An arginine, long and positively charged, stood on a helix of the target, in a site that also took in a proline-containing loop and residues from neighbouring strands. The target was the TRAM domain of tRNA-2-methylthio-N(6)-dimethylallyladenosine synthase from Cupriavidus taiwanensis, and the binder was a 121-residue nanobody. Every structure and every effect on binding described here was computed rather than measured.

The target sequence was: QGMVGTVQRILVEGPARKDPTELHGRTENNRVVNFALPGVPQAGRDRLVGQLVDVSITQAFPHSLRGEIVV

The starting nanobody was: QWQLVESGGGLVQAGGSLRLSCTASGFTVSSYNNAWYRQTAGNEREWVAFIYAIGLPIYAKSVKGRFTISRDNAKNTVYLQMNSLKPEDTAVYYCATEESNLELDTSILYWGQGTPVTVSS

The predicted pose of the binder on its target:
Amino acid sequence: QGMVGTVQRILVEGPARKDPTELHGRTENNRVVNFALPGVPQAGRDRLVGQLVDVSITQAFPHSLRGEIVV
Amino acid sequence: QWQLVESGGGLVQAGGSLRLSCTASGFTVSSYNNAWYRQTAGNEREWVAFIYAIGLPIYAKSVKGRFTISRDNAKNTVYLQMNSLKPEDTAVYYCATEESNLELDTSILYWGQGTPVTVSS
Repeated sequence: QGMVGTVQRILVEGPARKDPTELHGRTENNRVVNFALPGVPQAGRDRLVGQLVDVSITQAFPHSLRGEIVV
Repeated sequence: QWQLVESGGGLVQAGGSLRLSCTASGFTVSSYNNAWYRQTAGNEREWVAFIYAIGLPIYAKSVKGRFTISRDNAKNTVYLQMNSLKPEDTAVYYCATEESNLELDTSILYWGQGTPVTVSS
């Protein structure tokens, strides 16, 4: 809850479970983050797996966070 | 005609820094994905850093935290800032332009000629 409005560094793991147009990853403290990538074509996203990216957190849920990639 | 021309390579002591430049002609770098690769003696080219057309950079594990890819759109140039250089970073460095809408491993449109970097201990 306190993470909304922050930028979190996350390790990208793969497509988000409920929306394959998004990705998911985890913070250092192992919180799941689902995030949108406006402007990154779907075909080019597999190179992101295993990368650390910054995500601006827009929503918090009991078991996950949601955000958008920061460029 | 479309070209990529690298510059900025040379000899540097371990712990030092270099900035590589890749200037494009015939197309706009920010319309494409751009990457740096390197090739060490006896090995295939390996990916080093990549920047999506929207400006999102990603890095190989071996260089993360030490190298930074960036662009100067006014100069139509992609950079690789290499800090904290190690002897194992010795390689010929190539810039590449990749199609933004294609699969990563089949998407390279153009290669530069390469710029050699030697890091001495």

Residues are numbered sequentially along each chain, not by an antibody scheme, and belong to the binder unless assigned to the target. The starting design, which had no reliably modelled position on the target, served as the first running best.

When Ile54Leu was made in CDR2, the second complementarity-determining loop, predicted binding went down. The edit moved a side-chain branch while keeping size and hydrophobicity, but neither design was placed securely enough for contacts to explain the loss.

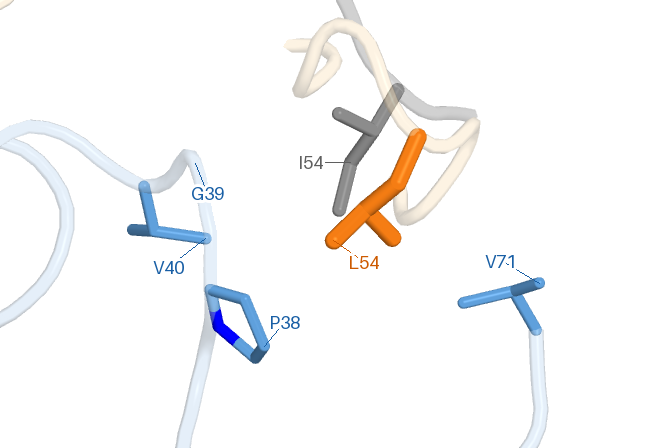
Ile54Leu is shown with target Pro38, Gly39, Val40 and Val71, with the old side chain gray, the new one orange and the target's residues blue. Dashes in these pictures mark polar contacts in a single prediction; the text counts only contacts that most of the models share.

The predicted outcome of Ile58Tyr in CDR2 with Leu102Gly in CDR3 was a less stable complex. One edit added an aromatic ring and the other removed a side chain; their effects could not be separated, and the docking remained uncertain.

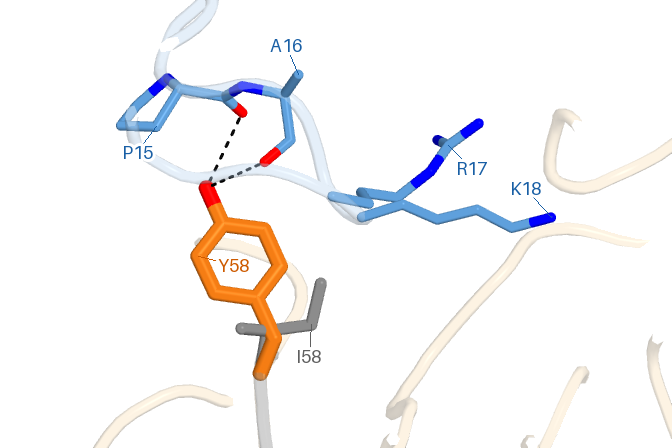
Ile58Tyr is shown with target Pro15, Ala16, Arg17 and Lys18, the old binder laid onto the new pose.

The Ile54Leu and Leu56Phe variant's modelled grip was looser than that of the running best. Extra hydrophobic bulk in CDR2 brought no defined interface.

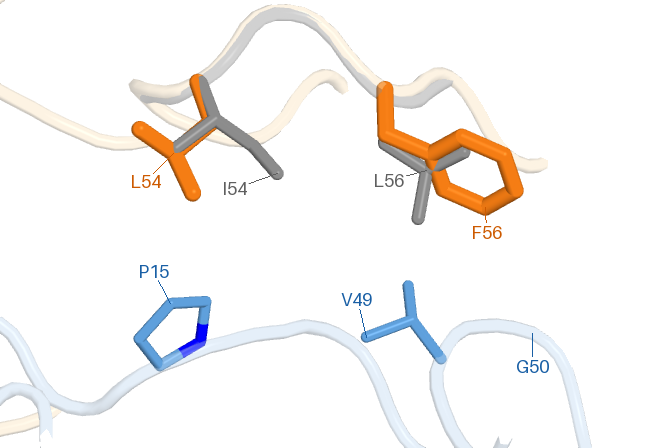
Ile54Leu and Leu56Phe are shown in an overlay with target Pro15, Val49 and Gly50.

Under Ile58Tyr and Leu104Trp, predicted binding was impaired. Aromatic side chains replaced aliphatic ones in CDR2 and CDR3, again without settling where the binder sat.

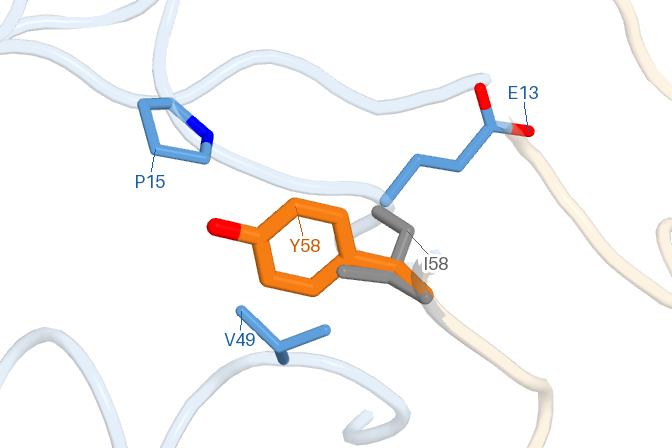
Ile58Tyr is shown in an overlay with target Glu13, Pro15 and Val49.

When Phe50Lys and Tyr59Lys were made together, computed binding fell. Two CDR2 rings gave way to flexible, positively charged side chains, with no dependable contacts to show which mattered.

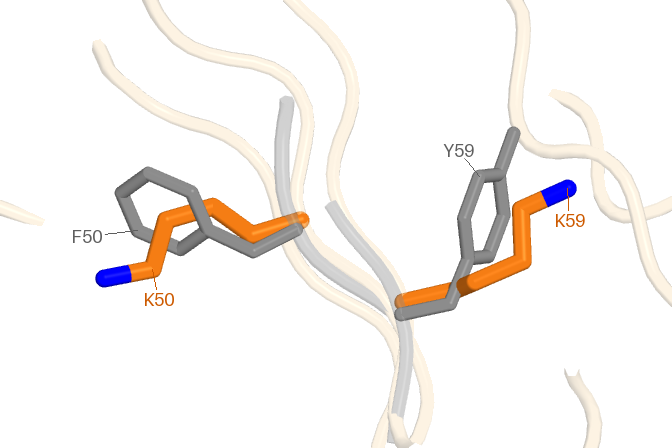
Phe50Lys and Tyr59Lys are shown in an overlay, with no target residue close enough to draw.

Leu104Gln was predicted to leave the stability of the complex about unchanged. This CDR3 position accepted a polar amide in place of a hydrophobic group, but the docking stayed unresolved and the edit was not kept.

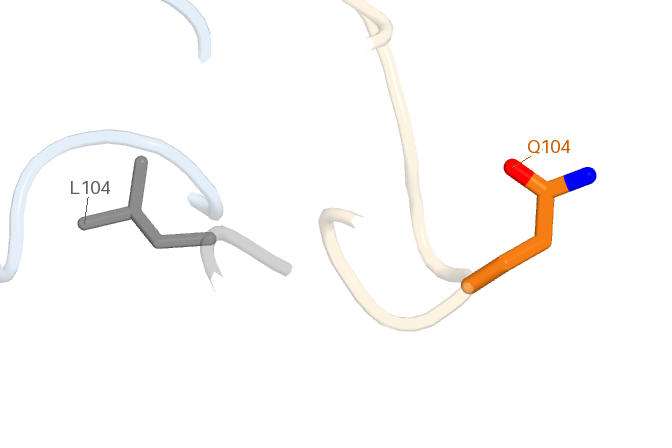
Leu104Gln is shown in an overlay, with no target residue in range.

The Ile58Lys variant's predicted grip was looser than before. It put a charge at a hydrophobic CDR2 position, although no trustworthy model showed what that charge faced.

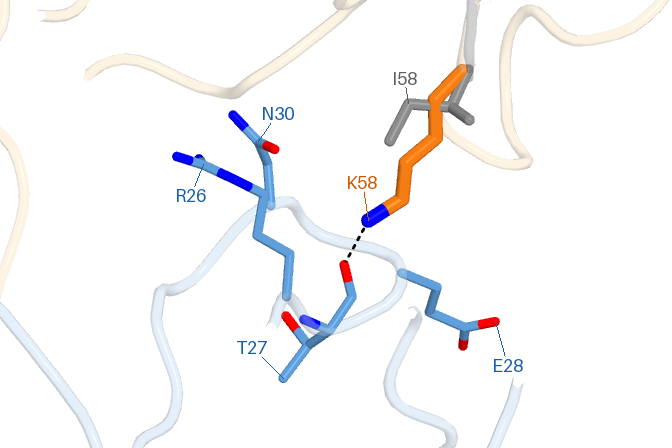
Ile58Lys is shown in an overlay with target Arg26, Thr27, Glu28 and Asn30.

Under Leu104Ser, computed binding was roughly preserved, still without a settled pose. Serine and glutamine both standing in for leucine suggested that this position contributed little. The starting design remained the running best.

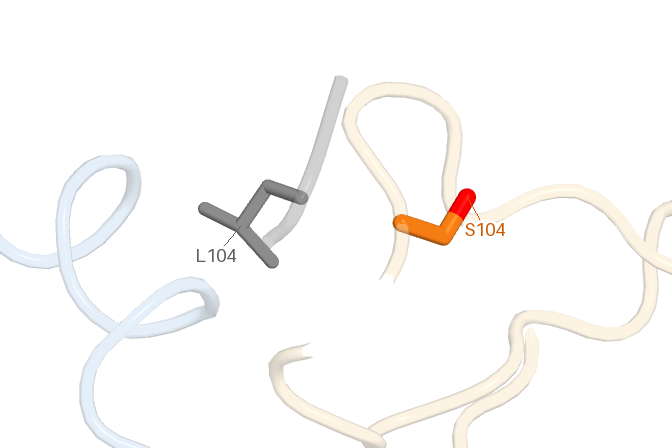
Leu104Ser is shown in an overlay, with no target residue near enough to draw.

When Phe50Glu and Pro57Leu were made in CDR2, predicted binding rose sharply, and a well-defined pose emerged. Glu50 formed a salt bridge with Arg47 on the target's helix, a pairing of opposite charges that neither phenylalanine nor the earlier lysine could offer. Leu57 made no consistent target contact, though replacing proline may have freed the backbone. The salt bridge was a plausible source of the gain, but neither edit was tested alone. Both were carried forward.

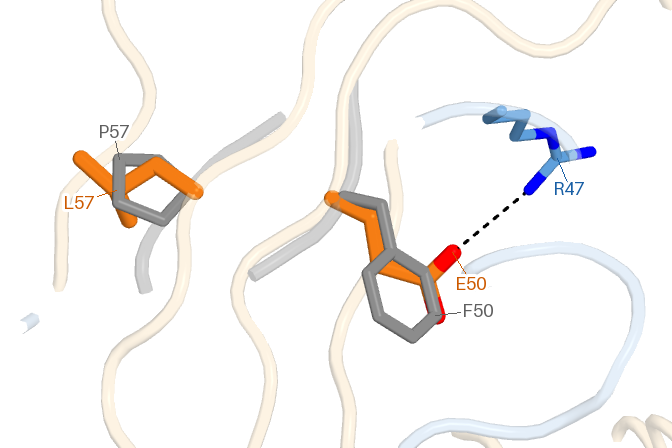
Phe50Glu and Pro57Leu are shown in an overlay with target Arg47.

The computed outcome of Gly55Leu was a destabilized complex. The CDR2 glycine had only grazed target Val71, whereas leucine rested against it. The added contact may have been outweighed by strain, since glycine allows backbone shapes that other residues adopt poorly.

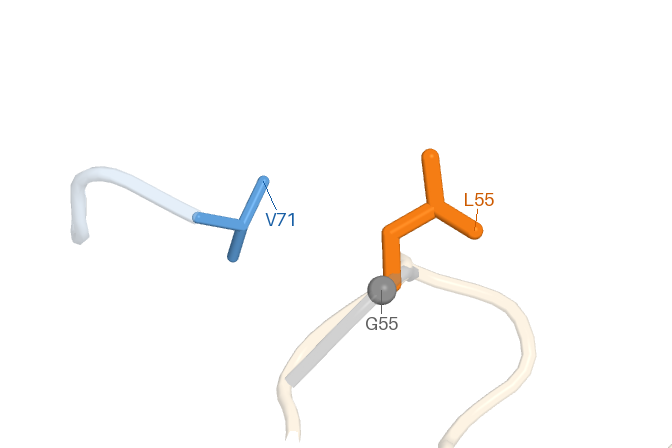
Gly55Leu is shown with target Val71.

The Ser100Glu variant's modelled hold was looser than before. In CDR3, serine had just brushed target Gly39; glutamate packed against it, while Ile54 lost its contact with target Pro38. A long, charged side chain probably suited this nonpolar target loop poorly, as it found no positive partner there.

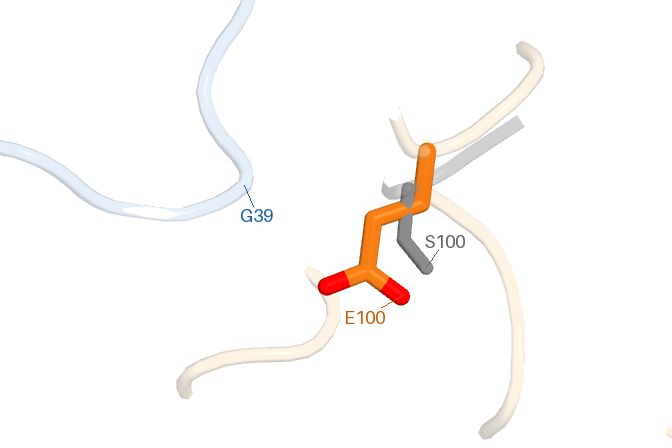
Ser100Glu is shown with target Gly39.

Under Leu109Phe, predicted binding was improved. Neither side chain touched the target consistently, but other CDR3 residues gained contacts. Leu102 packed against target Gly39, and Asp105 formed both a hydrogen bond to the backbone of target Gln42 and a salt bridge with target Arg45. The ring may therefore have acted indirectly, by supporting a loop shape that presented these residues. This variant became the running best.

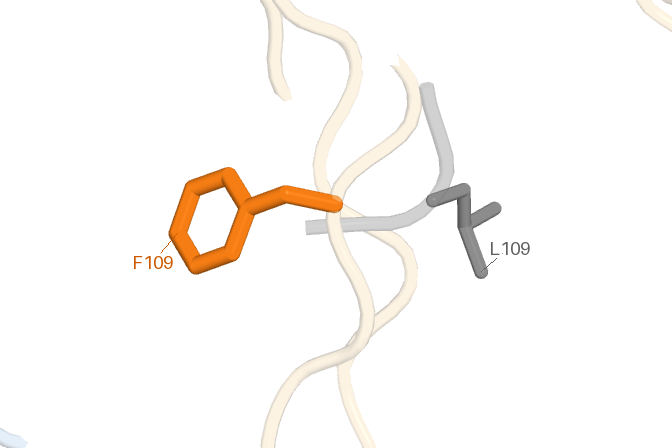
Leu109Phe is shown with no target residue close enough to draw.

When Ile54Leu was made in this new background, computed binding went down. Isoleucine had lain against target Pro38 and Val40, whereas leucine met target Val71 instead. With size and hydrophobicity unchanged, the result suggested a preference for isoleucine's shape, which branches next to the backbone.

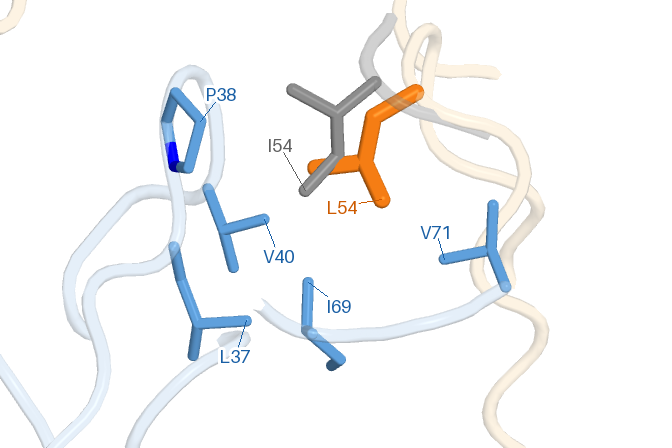
Ile54Leu is shown with target Leu37, Pro38, Val40, Ile69 and Val71.

Ile54Ser with Asp105Val was predicted to destabilize the complex greatly, and the binder could no longer be placed with confidence. Serine lacked the hydrophobic bulk that had covered target Pro38 and Val40, and valine's side chain could reproduce neither the hydrogen bond to target Gln42 nor the salt bridge with target Arg45. Either loss, or both, could have been responsible.

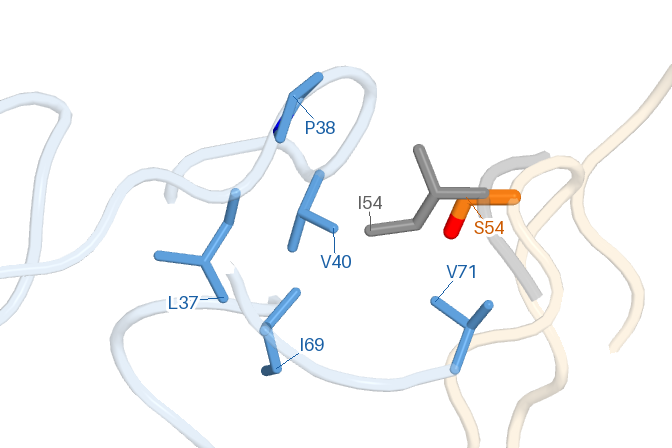
Ile54Ser is shown with target Leu37, Pro38, Val40, Ile69 and Val71.

The Leu56Phe variant's predicted grip was weaker than before. Leucine had contacted target Val71, while the ring reached the hydrophobic patch of target Leu48, Val53 and Ile69. Meanwhile Ile54 lost target Val40, and Ile58 shifted from target Gly44 to target Arg47. The patch matched the ring's chemistry, so the cost may have lain in fitting a larger, stiffer group among its CDR2 neighbours.

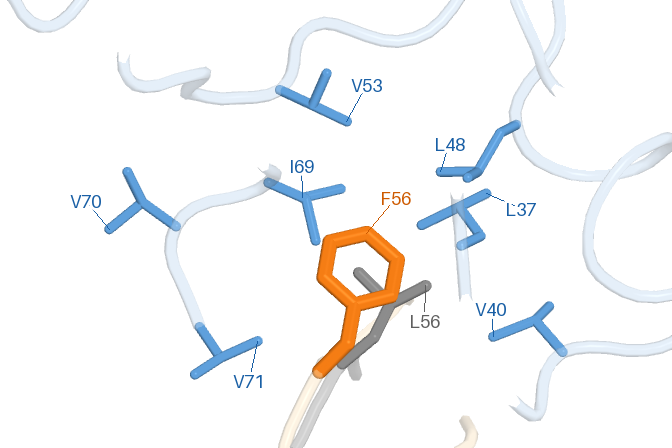
Leu56Phe is shown with target Leu37, Val40, Leu48, Val53, Ile69, Val70 and Val71.

Under Asn33Gln in CDR1 and Leu102Gly in CDR3, modelled binding was severely impaired. Asn33 had hydrogen-bonded to the backbone of target Gly39, and Leu102 had covered target Gly39 and Pro41; neither replacement held a lasting contact. Asp105 also lost its links to target Gln42 and Arg45, and new packing of Glu50 and Ile58 against target Arg47 did not compensate. Glycine may have loosened CDR3, and the longer amide may have missed its partner, but the two effects were not separated.

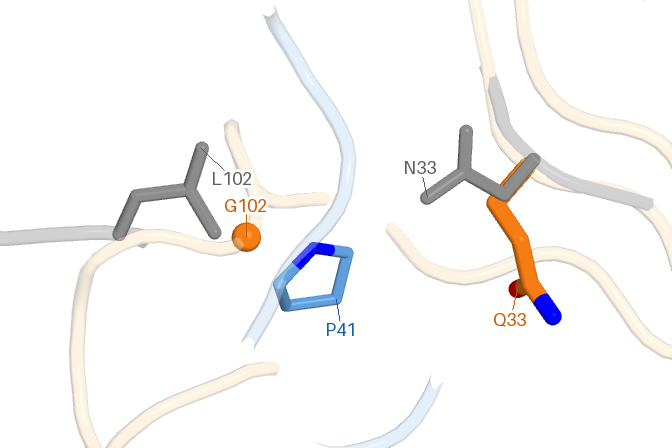
Asn33Gln and Leu102Gly are shown in an overlay with target Pro41.

When Ile54Trp was made, predicted binding dropped steeply. Where isoleucine had met target Pro38 and Val40, tryptophan spread across target Leu37, Val40, Ile69 and Val71. Tyr52 lost target Pro41 but gained a hydrogen bond to the backbone of target Gly44, Leu56 gained target Leu48, and Ile58 moved from target Gly44 to target Arg47. These contacts did not explain so large a loss, though the bulky ring may have fitted only with strain.

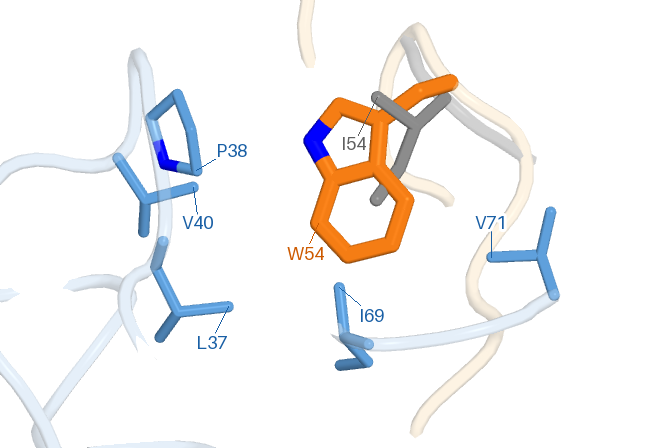
Ile54Trp is shown in an overlay with target Leu37, Pro38, Val40, Ile69 and Val71.

The predicted outcome of Ser100Pro was a more stable complex. In the running best, serine had scarcely reached target Pro41. Proline packed against it, as Glu98 now did too, although Ile58 lost target Gly44. Unlike the glutamate tried earlier, proline offered a compact nonpolar ring, which probably complemented the target's own proline and may have stiffened CDR3. The edit was kept.

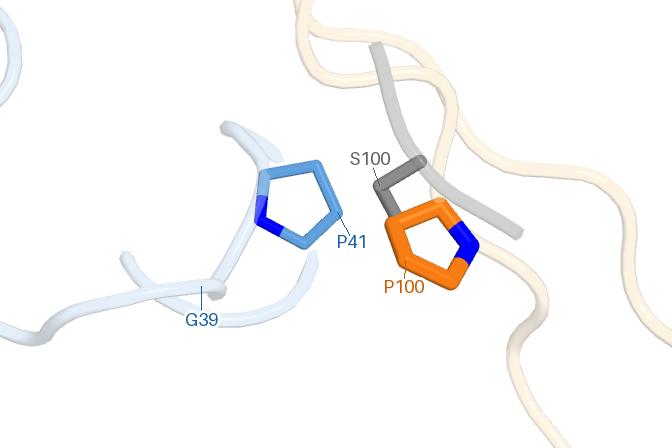
Ser100Pro is shown with target Gly39 and Pro41.

The best design overall carried Phe50Glu, Pro57Leu, Ser100Pro and Leu109Phe. It had a confidently modelled interface and was predicted to bind far better than the start.

Its sequence was: QWQLVESGGGLVQAGGSLRLSCTASGFTVSSYNNAWYRQTAGNEREWVAEIYAIGLLIYAKSVKGRFTISRDNAKNTVYLQMNSLKPEDTAVYYCATEEPNLELDTSIFYWGQGTPVTVSS

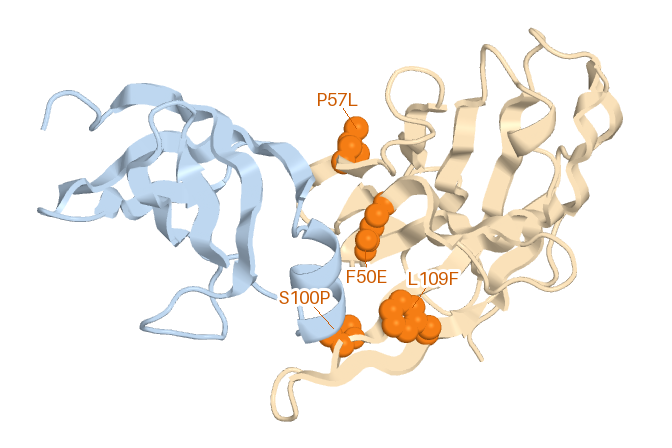
The whole final complex is shown with the target pale blue, the binder pale orange and the side chains that differ from the start as orange spheres.

The predictions favored acidic side chains facing the target's helical arginines. In the final model, Glu50 and Glu98 both formed salt bridges with target Arg47, while framework Trp47, Ile58 and now Phe109 packed around it. Asp105 paired with target Arg45. Hydrogen bonds ran from Asp105 to the backbone of target Gln42, from Tyr52 and Glu98 to that of target Gly44, and from the backbone of Tyr59 to target Gln51.

Around these polar contacts, the predictions favored nonpolar side chains of moderate size: Pro100 and Leu102 against target Pro41, Ile54 against target Val71, and Leu56 on target Leu48, Val53 and Ile69, with the ring of Tyr52 covering target Val40 and Leu48. The rejected Leu54 and Phe56 had reached the same partners as the final Ile54 and Leu56, so shape appeared to matter more than simply making contact. The changes to avoid, by these predictions, were aromatic bulk at positions 54 and 56, leucine at 54 or 55, glutamate at 100, and the paired edits that removed Ile54 with Asp105 or Asn33 with Leu102.